# Fitting an antibody to a CFEM domain protein

This site asks a binder to solve two chemical problems together: covering nonpolar side chains on a helix and neighbouring strands, and satisfying the polar groups of a serine-histidine-tryptophan loop. The target is a fungal extracellular membrane protein containing a CFEM domain, and the binder is an antibody Fv.

Target sequence: MKFMYLGLLLSATTAYACGDNAYRCKNPDKSVAQMWEVTHKICNNLKEDDCYCSHWAEYYCDPYGDNIQKFKDACVNEGDNWYWNEC

Starting design: VH: EVQLVQSGAEVKKPGSSVKVSCKASGGNFRDSVLSWVRQAPGQGLEWMGVIVPFFGVINYAQKFQGRVTITADESTSTAYMELSSLRSEDTAVYYCARREIGEPGFAYWGQGTLVTVSS VL: NFMLTQPHSVSESPGKTVTISCTRSSGGIGLNFVQWYQQRPGSAPTTVIYENDERPSGVPDRFSGSIDSSSNSASLTISGLKTEDEADYYCQSSDNSPNTDVFGGGTKLTVL

In silico complex, binder last:
């Protein structure tokens, strides 16, 4: 049983193309996997959907309303060198 | 430094299939974004499709949907493009091109593979 | 789905400046980064500009890129033109919906 594989399947259930106002958390000191884990965690905590950003070849969070700023703030609050980037 | 080495030239008959390989060295293969781009003689560059191993994403240009299959083998750091039901107009140089997740441009290109489709 | 339109050819003398245009048919030019590739005959393309105006290491600063929202276009400018700059040049951008990359038709630069 591979929990990581099951986690990817749950992520893939929201696979639509990103529109405006899709965001990810980024840290130049972290791997792709570490940055995705943070983005996915915050997005799930806000109960928002993931979308695929072909521009950057990554899944992003697609937050709405007040959750846009909450997502951005949560990225920065992860610690030093954490910020957010838009699709 | 990332390098991409492609398989050798091939001569194929119409109706057959071709599978071109692209072996990557350097960098983290799983974090790569690997596209296939072809160029017919005297023509421009034409994007065929992409694979992103980390996310399990595969997308094809609509023109090639149903005829192209792009795969990757992480254990050998090799991507593959298979084009079926070949026609003479599929004669082209086929390139693999690589960018990294989070970067928008193709930073690395393979040397190209000439595929000739003739009777 | 969109197109990138480039002039078929441009020419200019050594030491002069040339500009190659790349016009996007739909969607805003500024919404997706533009890349520029140089291709010499018989060779694979190489990147000369990425993210609209950034140069990879090893690309001379006489290569520059820009975008112009009013004309919905990107430009590659090569100053101090040298004979080794003679090549085909392609612009490229992407479309989030559908999920594709698009190349311009290419421009043959002749240095006379």
């Amino acid at each position: 049983m591979k929990f990581m594989y099951l986690g990817l399947l749950l992520s893939a259930t929201t696979a639509y193309a990103c529109g405006d106002n899709a965001y990810r958390c980024k840290n130049p000191d972290k791997s792709v996997a570490q940055m995705w884990e943070v983005t996915h965690k915050i997005c799930n905590n806000l109960k928002e959907d993931d979308c695929y950003c072909s521009h950057w070849a990554e899944y992003y969070c697609d937050p709405y309303g007040d959750n846009i700023q909450k997502f951005k703030d949560a990225c920065v609050n992860e610690g030093d060198n954490w910020y957010w980037n838009e699709c | 430094e990332v390098q991409l080495v492609q398989s050798g030239a091939e001569v194929k008959k119409p109706g057959s299939s071709v599978k071109v390989s692209c072996k990557a060295s350097g960098g983290n293969f799983r974090d790569s974004v690997l596209s296939w781009v072809r160029q017919a003689p005297g023509q421009g560059l034409e994007w065929m499709g992409v694979i992103v191993p980390f996310f399990g994403v595969i997308n094809y240009a609509q023109k090639f949907q149903g005829r192209v299959t792009i795969t990757a083998d992480e254990s050998t750091s090799t991507a593959y493009m298979e084009l079926s039901s070949l026609r003479s107009e599929d004669t082209a140089v086929y390139y693999c091109a690589r960018r990294e997740i989070g970067e928008p441009g193709f930073a690395y290109w393979g040397q190209g593979t000439l595929v000739t489709v003739s009777s | 789905n969109f197109m990138l339109t480039q002039p078929h050819s441009v020419s200019e003398s050594p030491g002069k400046t040339v500009t190659i245009s790349c016009t996007r048919s739909s969607g805003g030019i500024g919404l997706n980064f533009v890349q520029w590739y140089q291709q010499r005959p018989g060779s694979a393309p190489t990147t000369v500009i990425y993210e609209n105006d950034e140069r990879p290491s090893g690309v001379p600063d006489r290569f520059s890129g820009s975008i112009d929202s009013s004309s919905n276009s990107a430009s590659l400018t090569i100053s101090g033109l040298k004979t080794e700059d003679e090549a085909d040049y392609y612009c490229q951008s992407s479309d989030n919906s559908p999920n594709t990359d698009v190349f311009g038709g290419g421009t043959k630069l002749t240095v006379l």

All structures and binding outcomes here are computed, not measured. Binder residues carry H: for the heavy chain or L: for the light chain, and target residues have no prefix. Numbering runs sequentially along each chain. Each trial modifies the current lead, initially the starting design, and is compared with it.

## 1. H:Gly102Arg + L:Phe33Leu

H:Gly102 shares a backbone-to-backbone hydrogen bond with Trp56, and L:Phe33 rests against His55 and Trp56. Should we worry that these replacements will harm binding?

Yes, binding is predicted to worsen greatly, and the current lead stays. The variant cannot be placed reliably, so its contacts are unknown. Arginine may crowd a close backbone approach, and leucine gives up an aromatic face.

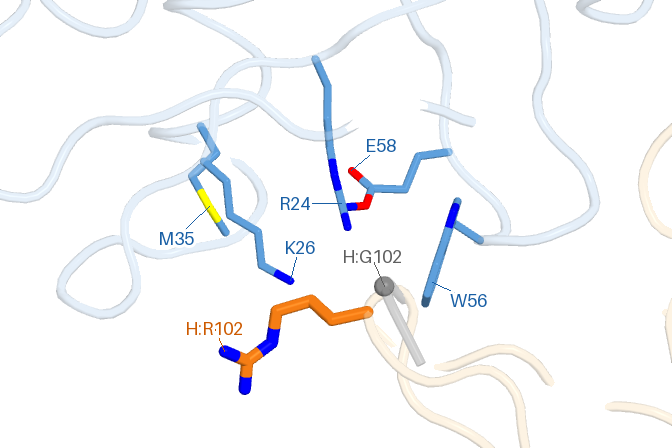
H:Gly102Arg is overlaid on the earlier pose near Trp56 and Glu58, with the old residue gray, the new one orange and target residues blue. These views use one predicted model apiece and draw its polar contacts as dashes; only those that persist from model to model count as bonds in the text.

## 2. H:Pro104Val + L:Asn96Tyr

H:Pro104 lies against Trp56, while L:Asn96 hydrogen-bonds to Ser54 and the His55 backbone. What outcome would you anticipate from replacing both?

Essentially no change is predicted, so neither is kept. Valine still meets Trp56, while tyrosine only grazes Ala17 and Ser54. The binder shifts, and new contacts, including a hydrogen bond from L:Asn32 to Ser54, may offset the losses.

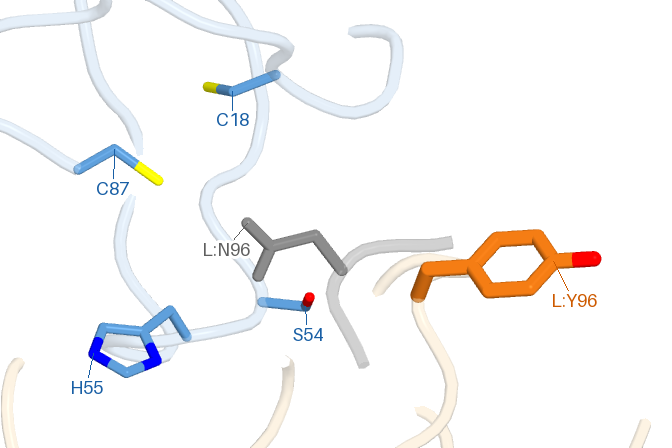
L:Asn96Tyr is shown with Cys18, Ser54, His55 and Cys87.

## 3. H:Phe54Trp + L:Asp95His

H:Phe54 covers the helix residues Val32, Ala33 and Trp36, and the L:Asp95 backbone hydrogen-bonds to Ser54. Is this pair of replacements favourable?

No, it is predicted to be strongly unfavourable and is dropped. No dependable pose emerges to explain why. The larger indole may fit the helix poorly, or histidine may disturb CDR-L3.

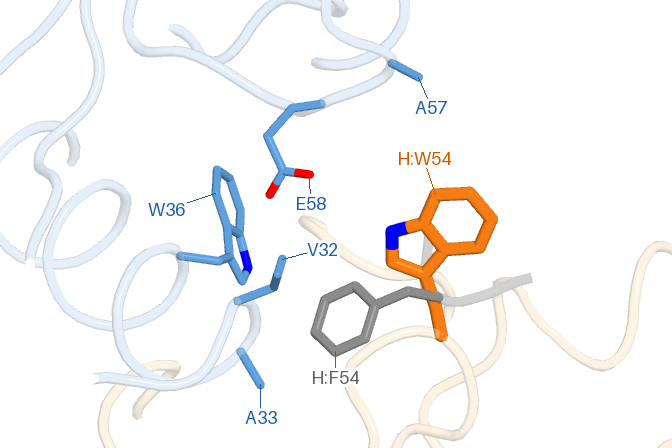
H:Phe54Trp is shown with Val32, Ala33 and Trp36.

## 4. L:Leu31Lys + L:Phe33Tyr

In CDR-L1, L:Leu31 grazes His55, and L:Phe33 lies against His55 and Trp56. Is there reason to fear for binding?

No, predicted binding improves greatly, and this becomes the current lead. Tyrosine keeps both ring contacts and adds a hydrogen bond from its backbone to His55, while lysine lightly contacts Asp20 and His55. Elsewhere, L:Asn99 gains a bond to the Tyr52 backbone and L:Asn96 loses its bond to Ser54. Better loop pairing and a positive charge near Asp20 could both contribute.

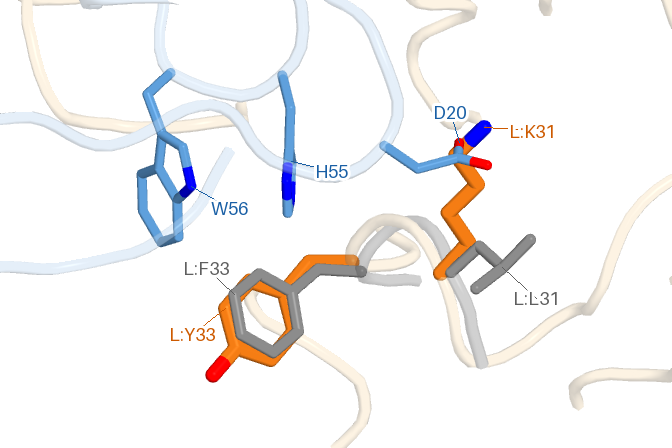
L:Phe33Tyr + L:Leu31Lys is shown with Asp20, His55 and Trp56.

## 5. H:Asp31Glu + H:Glu103Thr

H:Asp31 now has no persistent target contact, and H:Glu103 only brushes His55 and Trp56. What would you expect from these replacements?

An improvement is predicted, and both are carried forward. Glutamate in CDR-H1 reaches Val32, plausibly thanks to its extra methylene. Threonine remains marginal at the interface but removes a charge from CDR-H3. Either could account for the gain.

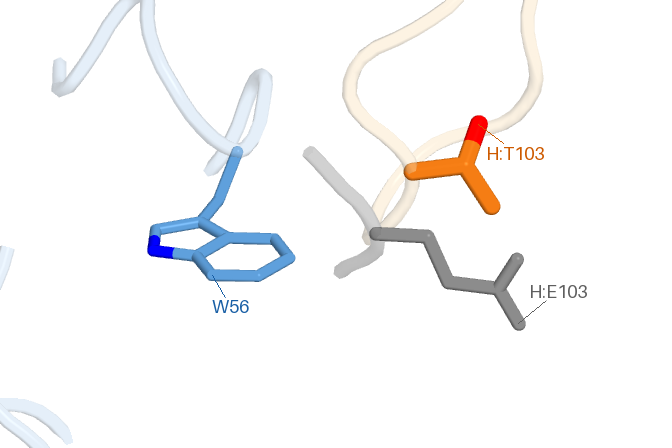
H:Glu103Thr is shown with Trp56.

## 6. H:Gly56Asp + L:Pro98Arg + L:Thr100Ala

H:Gly56 grazes Leu10, L:Pro98 has no lasting contact, and L:Thr100 brushes Ser54. Would you call this combination favourable?

Yes, it is predicted to be favourable, and all three join the current lead. None of the new residues makes a firm contact. However, H:Phe54 regains contact with Trp36, and L:Asn96 and the L:Asp95 backbone bond to Ser54, while L:Asn99 leaves Tyr52. The benefit may be indirect, arising from loop shape.

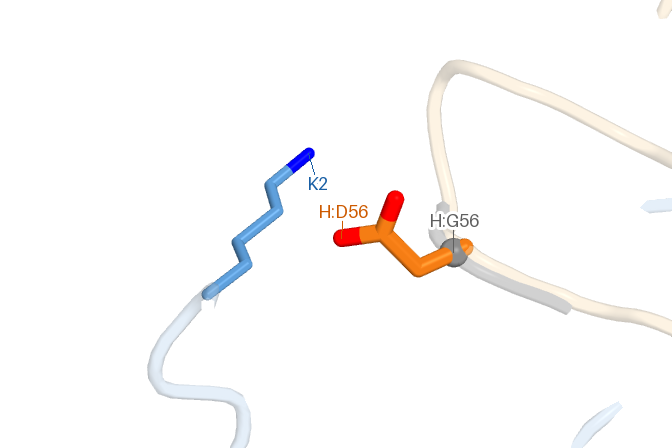
H:Gly56Asp is shown with Lys2.

## 7. L:Tyr33His + L:Asn96Tyr

L:Tyr33 covers His55 and Trp56, and L:Asn96 hydrogen-bonds to Ser54 and the His55 backbone. Should replacing them cause concern?

Yes, a large decline is predicted, and the current lead stands. Histidine retains the backbone bond to His55 but packs only against Trp56. The new tyrosine rests on His55 and Cys87 without asparagine's hydrogen bonds, and L:Asn32 loses His55. The thinner polar network is a likely cost.

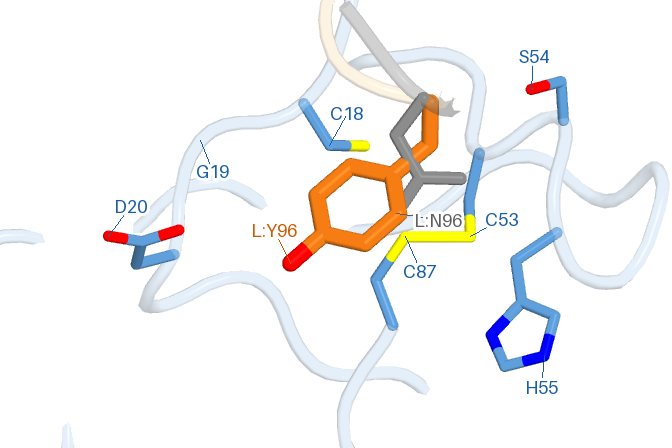
L:Asn96Tyr is shown with Ser54, His55, Cys87 and their neighbours.

## 8. H:Ile101Tyr + L:Ser94Trp

H:Ile101 sits against Val32 and Glu58, while L:Ser94 skims Ser54 and His55. How would you expect binding to respond?

A steep decline is predicted, so both are discarded. The complex has no trustworthy arrangement from which to read contacts. Both replacements add large rings near the target, making crowding plausible.

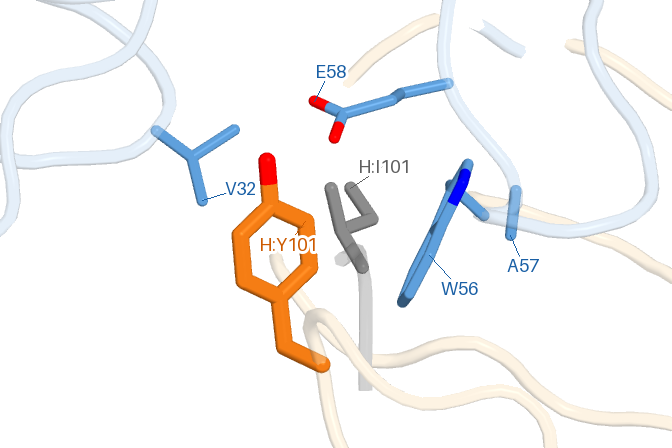
H:Ile101Tyr is overlaid on the earlier pose near Val32, Trp56 and Glu58.

## 9. H:Val57Met + H:Arg99Ser

H:Val57 contacts the strand residues Tyr52 and Tyr59, and H:Arg99 hydrogen-bonds to the backbone of Ser54 and His55. Does this pair favour binding?

No, it is predicted to be unfavourable and is not kept. Methionine retains both tyrosines and adds Ala15, but serine makes no stable contact. Losing arginine's bonds probably outweighs the added packing.

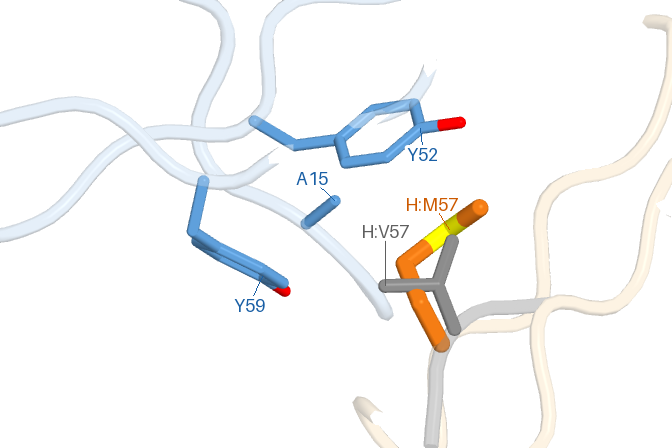
H:Val57Met is shown with Ala15, Tyr52 and Tyr59.

## 10. H:Val33Trp + L:Asn96His + L:Ala100Ser

H:Val33 meets Ala57, L:Asn96 bonds to Ser54 and His55, and L:Ala100 grazes Ser54. Might these replacements damage binding?

Yes, binding is predicted to become far worse, and the current lead stays. With no reliable pose, the cause is uncertain. Tryptophan may be too bulky for the space that valine occupies beside Ala57.

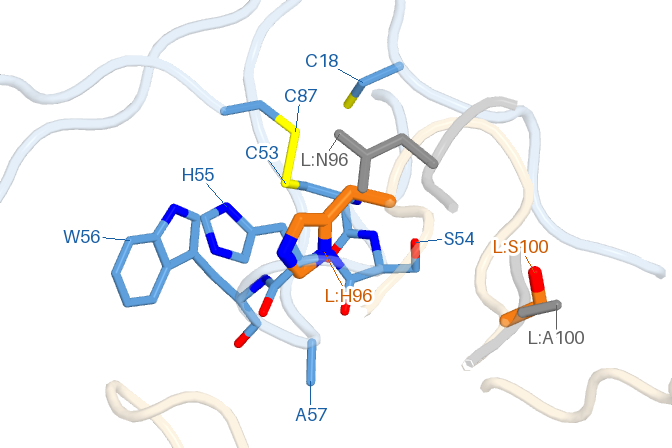
L:Asn96His + L:Ala100Ser is overlaid on the earlier pose near Ser54, His55 and Cys87.

## 11. H:Arg99Lys + L:Asn32Thr

H:Arg99 holds the backbone of Ser54 and His55, while L:Asn32 both touches and hydrogen-bonds to His55. What outcome would you anticipate?

A large decline is predicted, and the pair is rejected. Lysine only brushes Ser54, and threonine touches His55 without bonding to it. Lysine preserves the charge but apparently cannot reproduce the reach and geometry of arginine's guanidinium group.

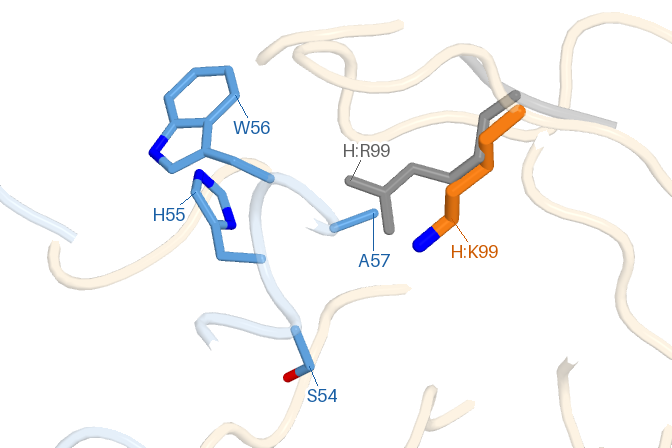
H:Arg99Lys is shown with Ser54, His55, Trp56 and Ala57.

## 12. H:Arg30Phe + L:Tyr33Ile + L:Asp95Thr

H:Arg30 has no persistent contact, L:Tyr33 engages His55 and Trp56, and the L:Asp95 backbone bonds to Ser54. Is this set favourable?

No, it is predicted to be highly unfavourable and is dropped. Phenylalanine finds no partner. Isoleucine keeps Trp56 but loses His55, as does the neighbouring L:Asn32. Threonine preserves the Ser54 bond and adds a backbone bond with His55, seemingly too little to offset CDR-L1's lost contacts.

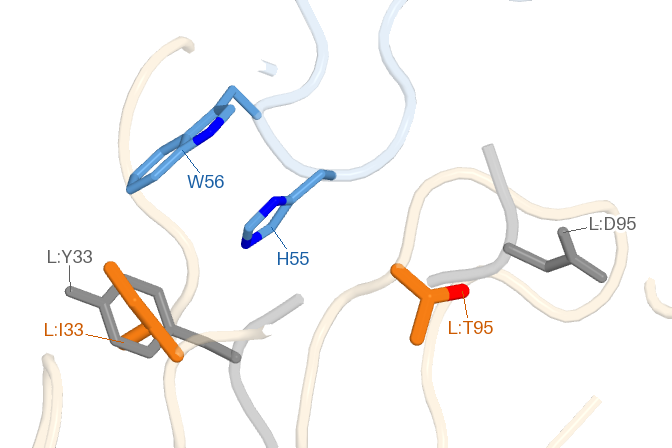
L:Tyr33Ile + L:Asp95Thr is shown with His55 and Trp56.

## 13. H:Ile58Asp + H:Arg99Lys

H:Ile58 skims Thr14, and H:Arg99 bonds to the backbone of Ser54 and His55. Should we worry about this pairing?

Yes, binding is predicted to worsen, so the current lead remains. Aspartate only grazes Thr13 and Thr14, and lysine again lacks arginine's hydrogen bonds. That recurring loss points to H:Arg99, although it is never replaced alone.

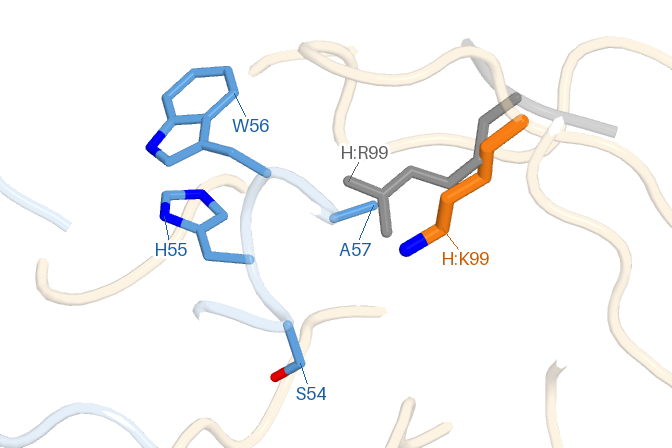
H:Arg99Lys is shown beside Ser54, His55, Trp56 and Ala57.

## 14. H:Val33Ala + H:Thr103Glu + L:Tyr33His

H:Val33 rests on Ala57, H:Thr103 brushes His55 and Trp56, and L:Tyr33 lies against both rings. What would you expect here?

Predicted binding is essentially unchanged, and the set is not adopted. Alanine loosens the Ala57 contact, and glutamate stays peripheral. Histidine keeps both ring contacts and the backbone bond, and adds a side-chain hydrogen bond to His55. Its fuller engagement than in trial 7 may depend on retaining L:Asn96.

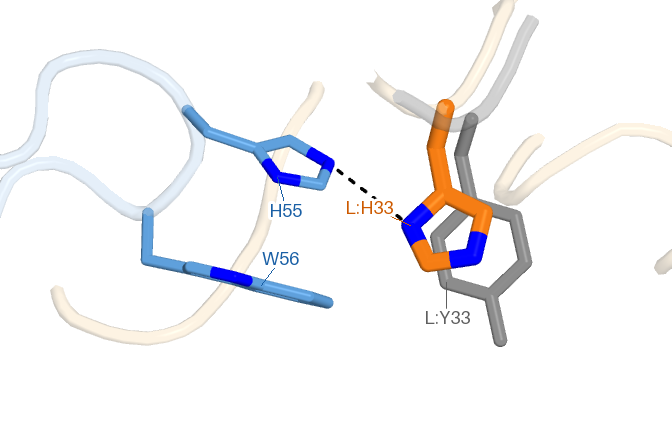
L:Tyr33His is shown with His55 and Trp56.

## 15. H:Arg30Thr + L:Asn32Leu

H:Arg30 lacks a stable partner, whereas L:Asn32 touches and hydrogen-bonds to His55. Are these replacements favourable?

They are predicted to be neutral, leaving the current lead in place. Threonine finds no partner, leucine only skims His55, and L:Tyr33 loses its backbone bond. New contacts may compensate: L:Glu51 meets Trp56, and L:Ser94 bonds to Ser54 and touches His55.

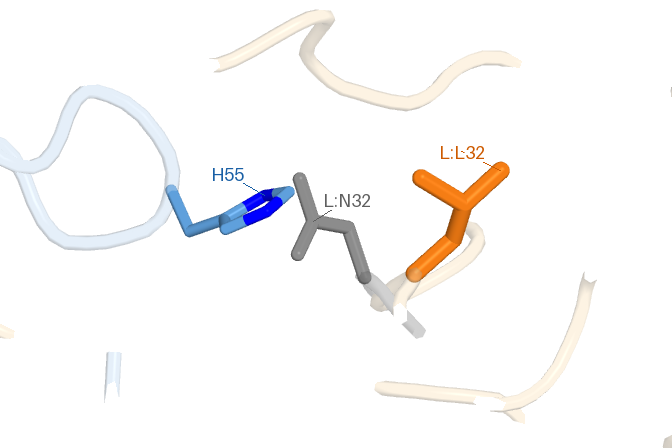
L:Asn32Leu is shown with His55.

## 16. H:Phe54Val + H:Pro104Ala

H:Phe54 spans Val32, Ala33 and Trp36, and H:Pro104 lies against Trp56. Is binding at risk?

Yes, it is predicted to fall sharply, and neither replacement is kept. Valine merely grazes Val32 and Ala33, while alanine loses Trp56 and brushes His55. Both smaller side chains probably bury less nonpolar surface.

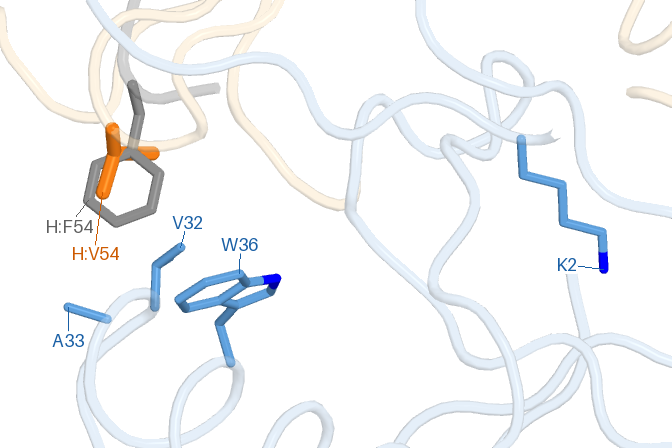
H:Phe54Val is shown with Val32, Ala33 and Trp36.

## 17. H:Phe54Arg + H:Ile101Trp

H:Phe54 covers Val32, Ala33 and Trp36, while H:Ile101 contacts Val32 and Glu58. What would you anticipate from replacing both?

A large decline is predicted, and the pair is set aside. Tryptophan retains isoleucine's partners and hydrogen-bonds to Glu58, but arginine keeps only Ala33, and L:Asn32 loses its bond to His55. A charged group likely suits this nonpolar helix face poorly, though tryptophan's bulk may also count.

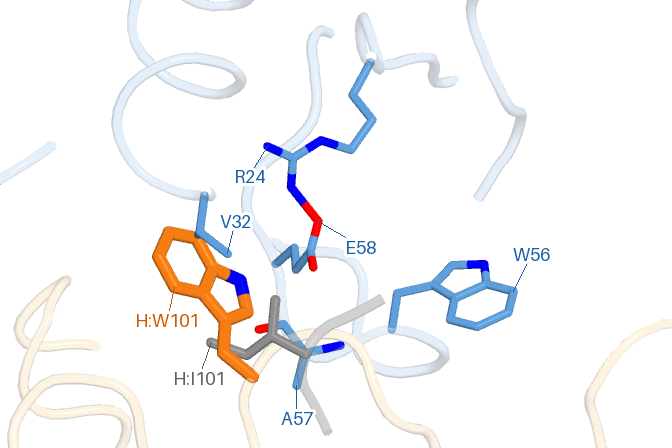
H:Ile101Trp is shown with Val32, Trp56 and Glu58.

## What the predictions favour

The best design overall comes from trial 6 and is predicted to bind far better than the start. It carries H:Asp31Glu + H:Gly56Asp + H:Glu103Thr + L:Leu31Lys + L:Phe33Tyr + L:Pro98Arg + L:Thr100Ala.

Final design: VH: EVQLVQSGAEVKKPGSSVKVSCKASGGNFRESVLSWVRQAPGQGLEWMGVIVPFFDVINYAQKFQGRVTITADESTSTAYMELSSLRSEDTAVYYCARREIGTPGFAYWGQGTLVTVSS VL: NFMLTQPHSVSESPGKTVTISCTRSSGGIGKNYVQWYQQRPGSAPTTVIYENDERPSGVPDRFSGSIDSSSNSASLTISGLKTEDEADYYCQSSDNSRNADVFGGGTKLTVL

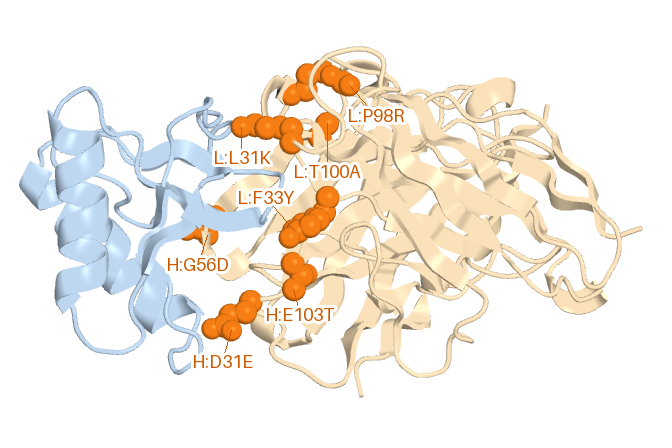
The final complex is shown with the target pale blue, the binder pale orange and side chains that differ from the start as orange spheres.

This interface is modelled with moderate confidence, and because replacements always come in groups, preferences at single positions are inferences.

On the helix and strands, the predictions favour well-sized nonpolar side chains. H:Phe54 covers Val32, Ala33 and Trp36, and H:Phe55, which is never varied, meets Trp36, Glu58 and Tyr59. Compact H:Val33, H:Val57 and H:Ile101 fill in around them, and H:Glu31 reaches Val32.

At the loop from Ser54 to Trp56, they favour hydrogen bonding combined with ring contacts. H:Arg99, H:Gly102 and L:Asn96 bond to its backbone, H:Pro104 rests on Trp56, and L:Tyr33 covers His55 and Trp56. Nearby, L:Lys31 forms a salt bridge with Asp20 in the final model. Replacing L:Tyr33 with histidine, L:Asn32 with leucine or L:Asn96 with tyrosine can be tolerated in particular combinations, where other contacts appear.

The predictions argue against shrinking, enlarging or charging H:Phe54, shortening H:Arg99, or putting an aliphatic residue in place of L:Tyr33. They also disfavour every tested combination that adds bulk at H:Val33, H:Ile101, H:Gly102 or L:Ser94.